# Design review: a minibinder for a Streptococcus TIR domain-containing protein

The target was a TIR domain-containing protein from Streptococcus.

Target sequence: MRLYLSKHQDRHQSLIETLDAYGIAYELVDFEQLKKEDVLEWMRLSPDCFAFLTPTCLIYKRRDNLPFSRFLDIIWDNRARSLRLPLIVDKGHVYPDVTLEDLRTFLPRELKAEKRQALKALLSV

Starting binder: MSAAERELERFLERLLSFFFGRKRRGEPSAEEFRDLAKFFQALFPSVSRPTVERIIKRVYRRQ

This is the structural model for those sequences.
């Protein structure tokens, strides 16, 4: 799992605390560590390629004479506003604009199964 | 063709399909071609630069 933060990293402290509290192994990527290769990887992993882009950025796709490489430049040069951050990459899936609720719905079910097994073992002793 | 080369071609084909939709792709400029070759080689480092360039040309010429 990789968690990609926005430039407002203080707003995402609850996400970090939740991942840590559940003992989930993840790699944290600060906004300043983000690379173009990361964004291309998100395109590769995303079924529609562009789900992680903000609506404001997606408007540029509608321009008739925009070369694809210029669209990539627009995404990257405006990455503070073009990308739906914070974003998780996990097991070949991209989850843009991750909320605390997304973590509870997705990750607690897997942890819930593990916690049930651990509790069951504890009670049988 | 290697597994990495097939993956690059499938990815690029999907990517351009979503970007252009039903619009014609046209030929990339020399500058655009160079930039695309750099980006896709960085993402697929096991694919040689000439092979990346051939794949880009092939996919852009479809449609």
């Amino acid at each position: 799992m990789r968690l990609y933060l926005s430039k407002h990293q203080d707003r995402h402290q609850s996400l970090i605390e939740t991942l840590d509290a559940y003992g989930i192994a993840y790699e944290l990527v600060d906004f300043e560590q983000l690379k173009k290769e990361d964004v291309l990887e998100w395109m590769r992993l995303s079924p529609d390629c562009f789900a992680f882009l903000t609506p404001t950025c997606l408007i540029y796709k509608r321009r008739d004479n925009l070369p694809f490489s210029r669209f990539l430049d627009i995404i990257w040069d405006n990455r503070a506003r073009s990308l739906r951050l914070p974003l998780i990459v996990d097991k070949g899936h991209v989850y843009p604009d991750v909320t605390l609720e997304d973590l509870r719905t997705f990750l607690p079910r897997e942890l819930k199964a593990e916690k049930r097994q651990a509790l069951k073992a504890l009670l049988s002793v | 063709m290697s597994a990495a080369e097939r993956e690059l071609e499938r990815f690029l084909e999907r990517l351009l399909s979503f970007f252009f939709g039903r619009k014609r792709r046209g030929e990339p400029s020399a500058e655009e071609f160079r930039d695309l070759a750099k980006f896709f080689q960085a993402l697929f480092p096991s694919v040689s630069r000439p092979t990346v360039e051939r794949i880009i040309k092939r996919v852009y010429r479809r449609q």

All structures and binding effects here are model predictions, and experiments might show something different.

## Helix 1 and its partners on helix 2

The first variant combined F11P, K23E, L36M and F39I. Binder Phe11 had rested on target Met43 and Arg44, while Lys23 grazed target residues 61–64. Leu36 had contacted target Phe68 and Ser69, and Phe39 target Lys36, Leu40 and Leu72. Computed binding fell sharply, and no reliable pose emerged. Proline could have disrupted helix 1, but the effects of the four mutations were inseparable.

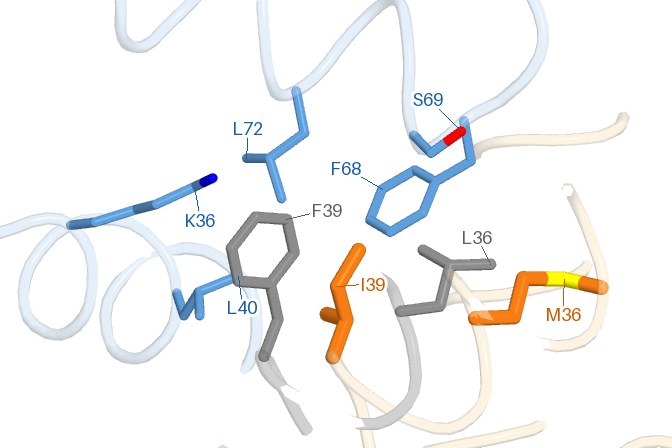
F39I and L36M near target Lys36, Leu40, Phe68, Ser69 and Leu72, with old side chains gray, new ones orange and target residues blue. Only one of the repeated predictions is pictured each time, with dashes for its possible hydrogen bonds; the text follows the consensus of the predictions, so the two can differ.

F11W enlarged the ring on target Met43 and Arg44, and E32Q neutralized a glutamate that lay against target Pro67 and hydrogen-bonded to the backbone of Phe68 and Ser69. The pair was predicted to be severely damaging. The binder could not be placed confidently, so crowding by tryptophan and disturbed backbone bonds both remained possible causes.

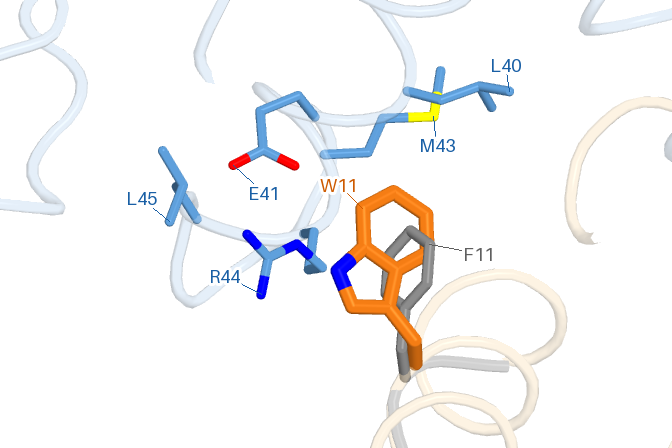
F11W overlaid on the earlier pose, beside target Leu40, Met43 and Arg44.

F11V, K23R and E32S revisited those sites, together with R14V. Binder Arg14 had hydrogen-bonded to the backbone of target Arg44 and Ser46 and touched Cys49. The modelled interaction became far weaker, again without a dependable pose. Valine cannot make arginine's side-chain hydrogen bonds, though that was only one potential loss among several.

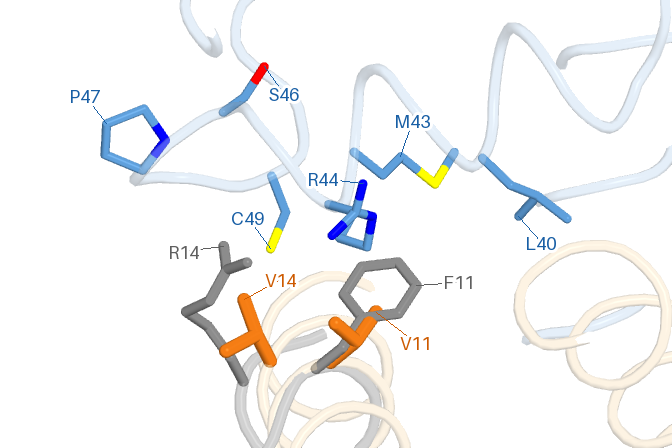
R14V and F11V overlaid on the earlier pose, near target Met43, Arg44, Ser46 and Cys49.

F18Q replaced a ring lying along target Pro47, Asp48, Cys49 and Phe50. This was expected to enhance affinity greatly, and it became the working design. Gln18 kept most of the packing and a main-chain bond to target Lys61, while adding hydrogen bonds to the backbone of Pro47 and Cys49. Its amide probably satisfied polar loop atoms that a ring could only cover. Elsewhere, binder Glu32 gained a bond to target Ser69, and Glu31 lost its salt bridge to Arg70.

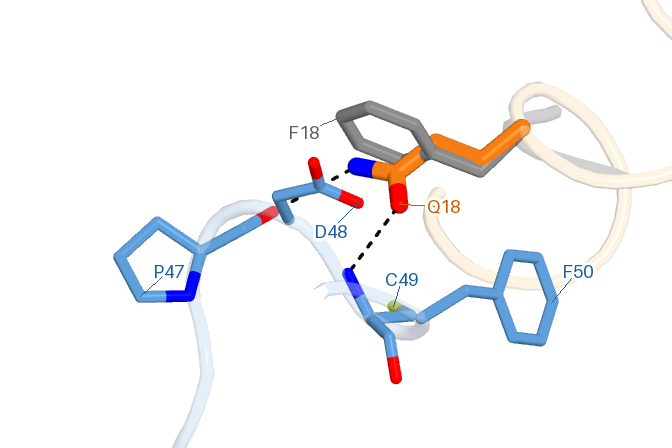
F18Q against target Pro47, Asp48, Cys49 and Phe50.

## Around target Phe68 and Ser69

L36A shortened the binder leucine covering target Phe68 and Ser69. Computed binding dropped steeply. Alanine only brushed Ser69, and binder Glu32 lost its new bond to that residue. The leucine likely both buried Phe68 and steadied the neighboring polar contacts.

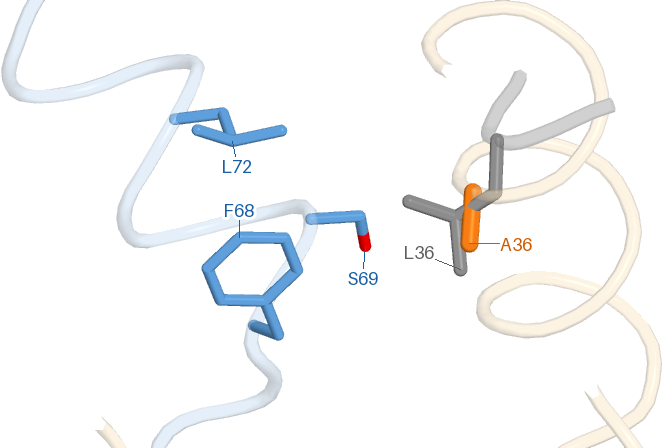
L36A beside target Phe68, Ser69 and Leu72.

F19I removed a binder ring that touched target Phe50, Lys61, Leu66, Pro67, Phe68 and Phe71. It was predicted to be tolerated, with no clear gain, so the working design kept Phe19. Isoleucine reached only Phe50 and Phe68. A new salt bridge from binder Lys23 to target Asp64, and packing of Asp35 and Phe39 on target Ser69, may have compensated.

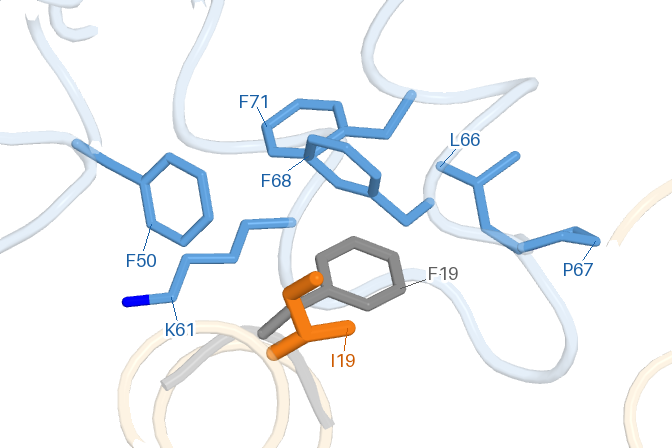
F19I among target Phe50, Lys61, Leu66, Pro67, Phe68 and Phe71.

E7D and E32N shortened two binder glutamates, one paired with target Arg44 and the other bonded to the Phe68–Ser69 backbone. The modelled interaction got weaker. Asp7 had no lasting contact, and Asn32 still bonded to Ser69 but lost the backbone bonds. Binder Asp35 also sat near the like-charged target Asp73. Insufficient reach was a plausible cause at either mutated site.

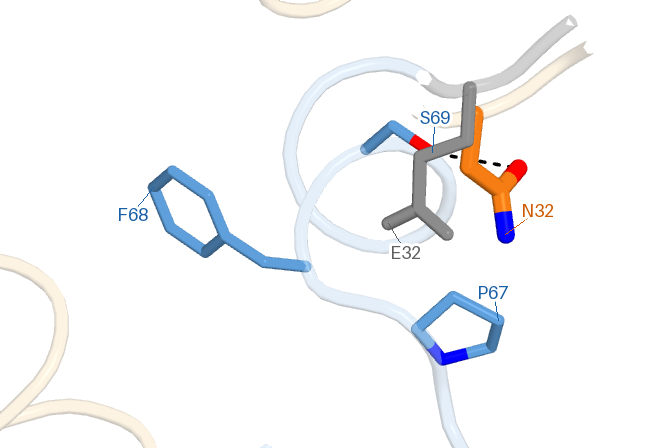
E32N beside target Pro67, Phe68 and Ser69.

The next variant paired F19I with L16M, at a binder leucine touching target Phe68. Computed binding was essentially unchanged, and neither mutation was kept. Met16 scarcely reached Phe68, while Ile19 again touched only Phe50 and Phe68 and the Lys23 salt bridge reappeared. Close packing from position 16 seemed dispensable.

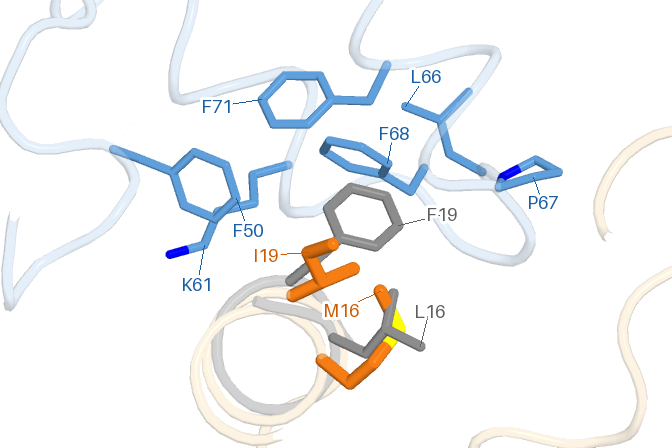
F19I and L16M near target Phe50, Leu66, Pro67, Phe68 and Phe71.

## The edge facing target Leu40 and Arg44

L12A changed a binder residue with no persistent target contact, and F44Y added a hydroxyl to the ring against target Arg44. Together they were predicted to be advantageous, and both entered the working design. Tyr44 still lay on Arg44, and Ala12 stayed out of contact. Binder Glu31 regained its bridge to target Arg70, and Asp35 and Phe39 reached target Ser69 and Phe68, respectively, while helix 1 lost some packing. A small repositioning may have helped, but the contacts did not show which mutation mattered.

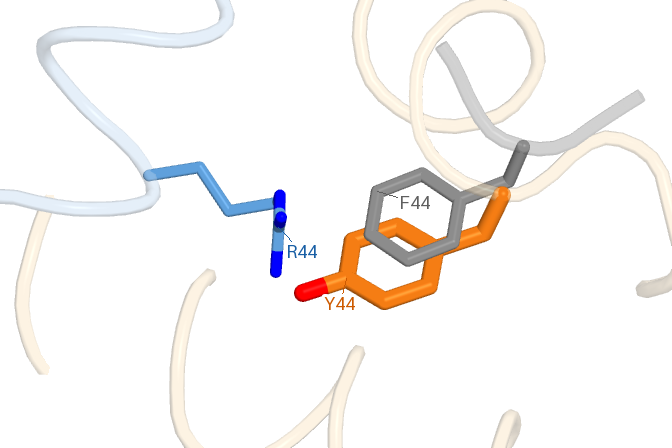
F44Y against target Arg44.

E7D was then combined with F39V. Binder Glu7 by now had no stable contact, while Phe39 touched target Leu40, Phe68 and Leu72. The modelled interaction stayed about as strong, leaving the working design unchanged. Val39 retained only Leu40, but Asp7 formed a salt bridge with target Arg44. Aspartate could therefore reach after all, which cast more suspicion on Asn32 in the earlier pair.

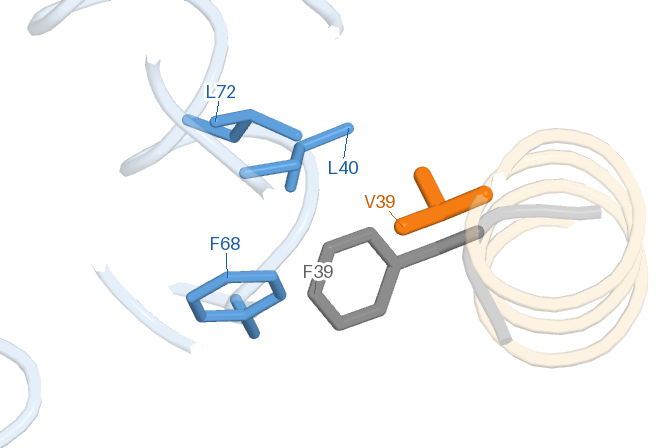
F39V near target Leu40, Phe68 and Leu72.

F39A trimmed the same ring further, alongside A42V, K57R and R61G at binder positions without steady target contacts. Computed binding went up, and all four were carried forward. Ala39 kept the contact with target Leu40, Val42 reached target Glu37, and positions 57 and 61 remained off the interface. Binder Leu43 gained target Glu41, and Phe19 regained Leu66. Redistributing bulk along helix 2 perhaps improved its fit, although no mutation was tested alone.

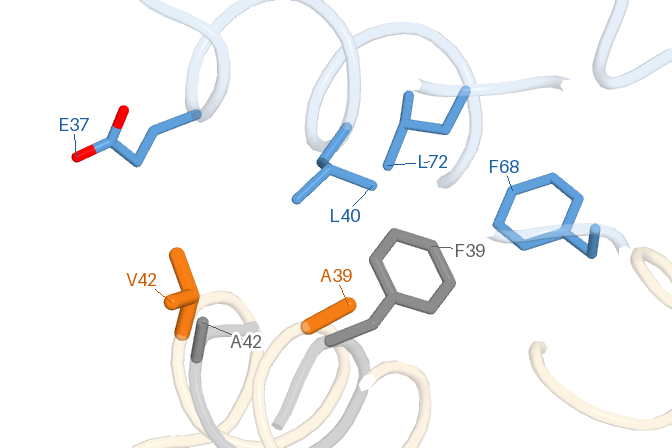
F39A and A42V near target Glu37, Leu40, Phe68 and Leu72.

## The two target loops and their flanks

E32Q on its own removed the charge from the binder glutamate bonded to target Phe68 and Ser69. It was expected to reduce affinity greatly. Gln32 touched only Pro67, with all the position's hydrogen bonds gone. Since the two side chains are similar in length, the site probably needed a carboxylate, whose two oxygens can both accept bonds from backbone NH groups.

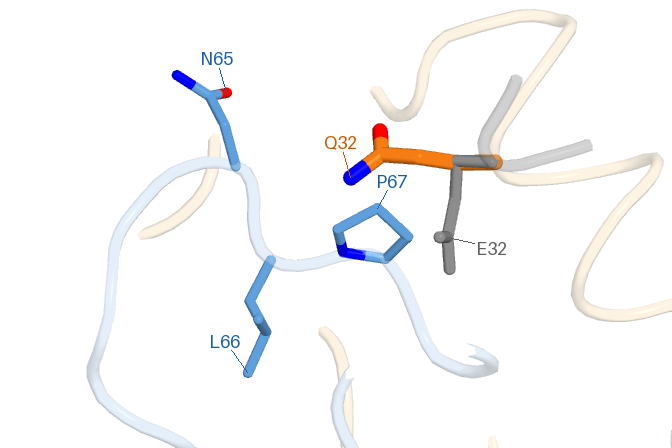
E32Q near target Asn65, Leu66 and Pro67, with the old binder overlaid on the new pose.

F19L and L36Q altered two binder residues on target Phe68, with Phe19 also spanning the patch from Phe50 to Phe71. Computed binding went down. Leu19 kept Phe50, Phe68 and Phe71. Gln36 packed on Phe68 and Ser69 and bonded to the Phe68 backbone, but binder Glu32 lost its hydrogen bonds. Because isoleucine had been tolerated at 19, interference by Gln36 seemed the likelier cause, though it was unproven.

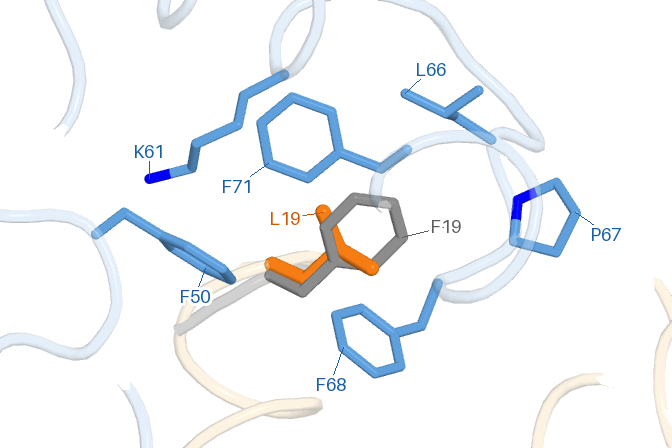
F19L among target Phe50, Lys61, Leu66, Pro67, Phe68 and Phe71.

Q18L and E32K replaced binder residues bonded to the two target loops. They came with L36A over target Phe68 and L43D, at a leucine touching target Leu40, Glu41 and Arg44. The combination was predicted to be highly damaging and gave no trustworthy pose. It likely sacrificed both hydrogen-bond anchors as well as nonpolar packing.

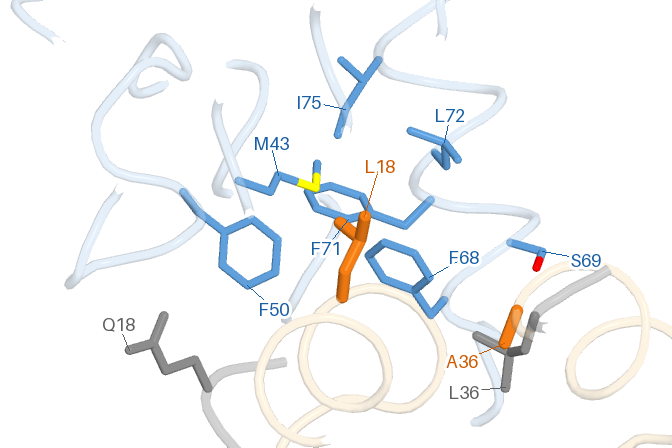
Q18L and L36A overlaid on the earlier pose, near target Met43, Phe50, Phe68 and Ser69.

Q18F restored the original ring in place of the glutamine bonded to target Pro47 and Cys49. The modelled interaction weakened. Phe18 packed on Asp48 and Phe50 but lacked those two bonds, and binder Arg14 lost touch with Pro47. This supported the inference that the amide was what suited this loop.

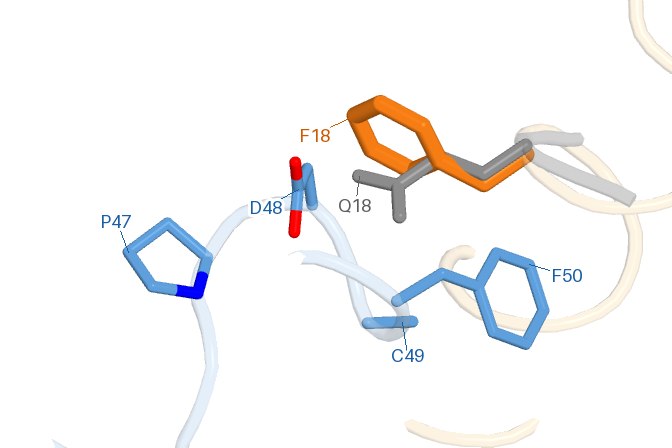
Q18F against target Pro47, Asp48, Cys49 and Phe50.

L36R and L43S put polar residues in place of the binder leucines on target Phe68 and on target Leu40, Glu41 and Arg44. A large fall in computed binding followed. Arg36 made no lasting contact, and Ser43 only skimmed Leu40 and Arg44. Lost nonpolar burial was the likely reason, with each mutation's share unresolved.

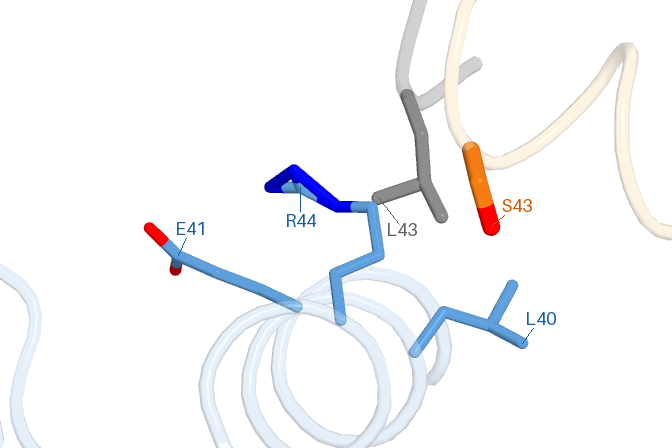
L43S beside target Leu40, Glu41 and Arg44.

## What the predictions favor

The best design carried L12A, F18Q, F39A, A42V, F44Y, K57R and R61G. It had a confidently modelled interface and was expected to bind far more strongly than the starting binder.

Best design: MSAAERELERFAERLLSQFFGRKRRGEPSAEEFRDLAKAFQVLYPSVSRPTVERIIRRVYGRQ

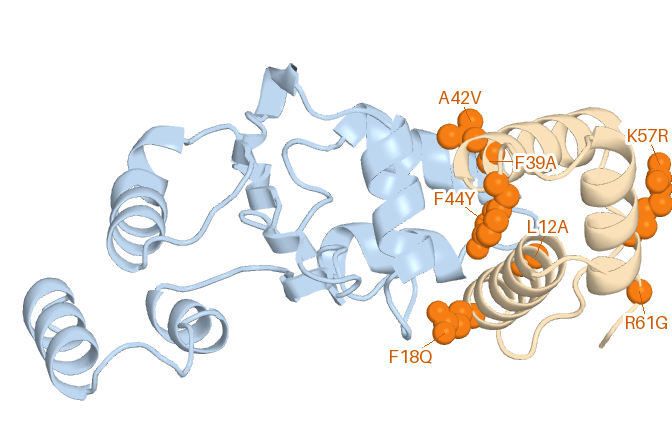
The final complex, with the target pale blue, the binder pale orange and side chains differing from the start as orange spheres.

The predictions favored two polar anchors on the binder: glutamine at 18 for the backbone of target Pro47 and Cys49, and glutamate at 32 for target Phe68 and Ser69. They also favored leucine at 36 over target Phe68. These three positions had the clearest support from single mutations.

Binder position 19 suited a sizable hydrophobic residue against target Phe50 and Phe68, either phenylalanine or isoleucine. Along target Glu37 to Arg44, the favored combination was a small residue at 39, valine at 42, leucine at 43 and tyrosine at 44. Binder Phe11 and Arg14 are sensible to retain, although they were changed only alongside other mutations.

The models argued against phenylalanine at 18, loss of the carboxylate at 32, and a small or polar residue at 36. With less certainty, they also disfavored a polar residue at 43.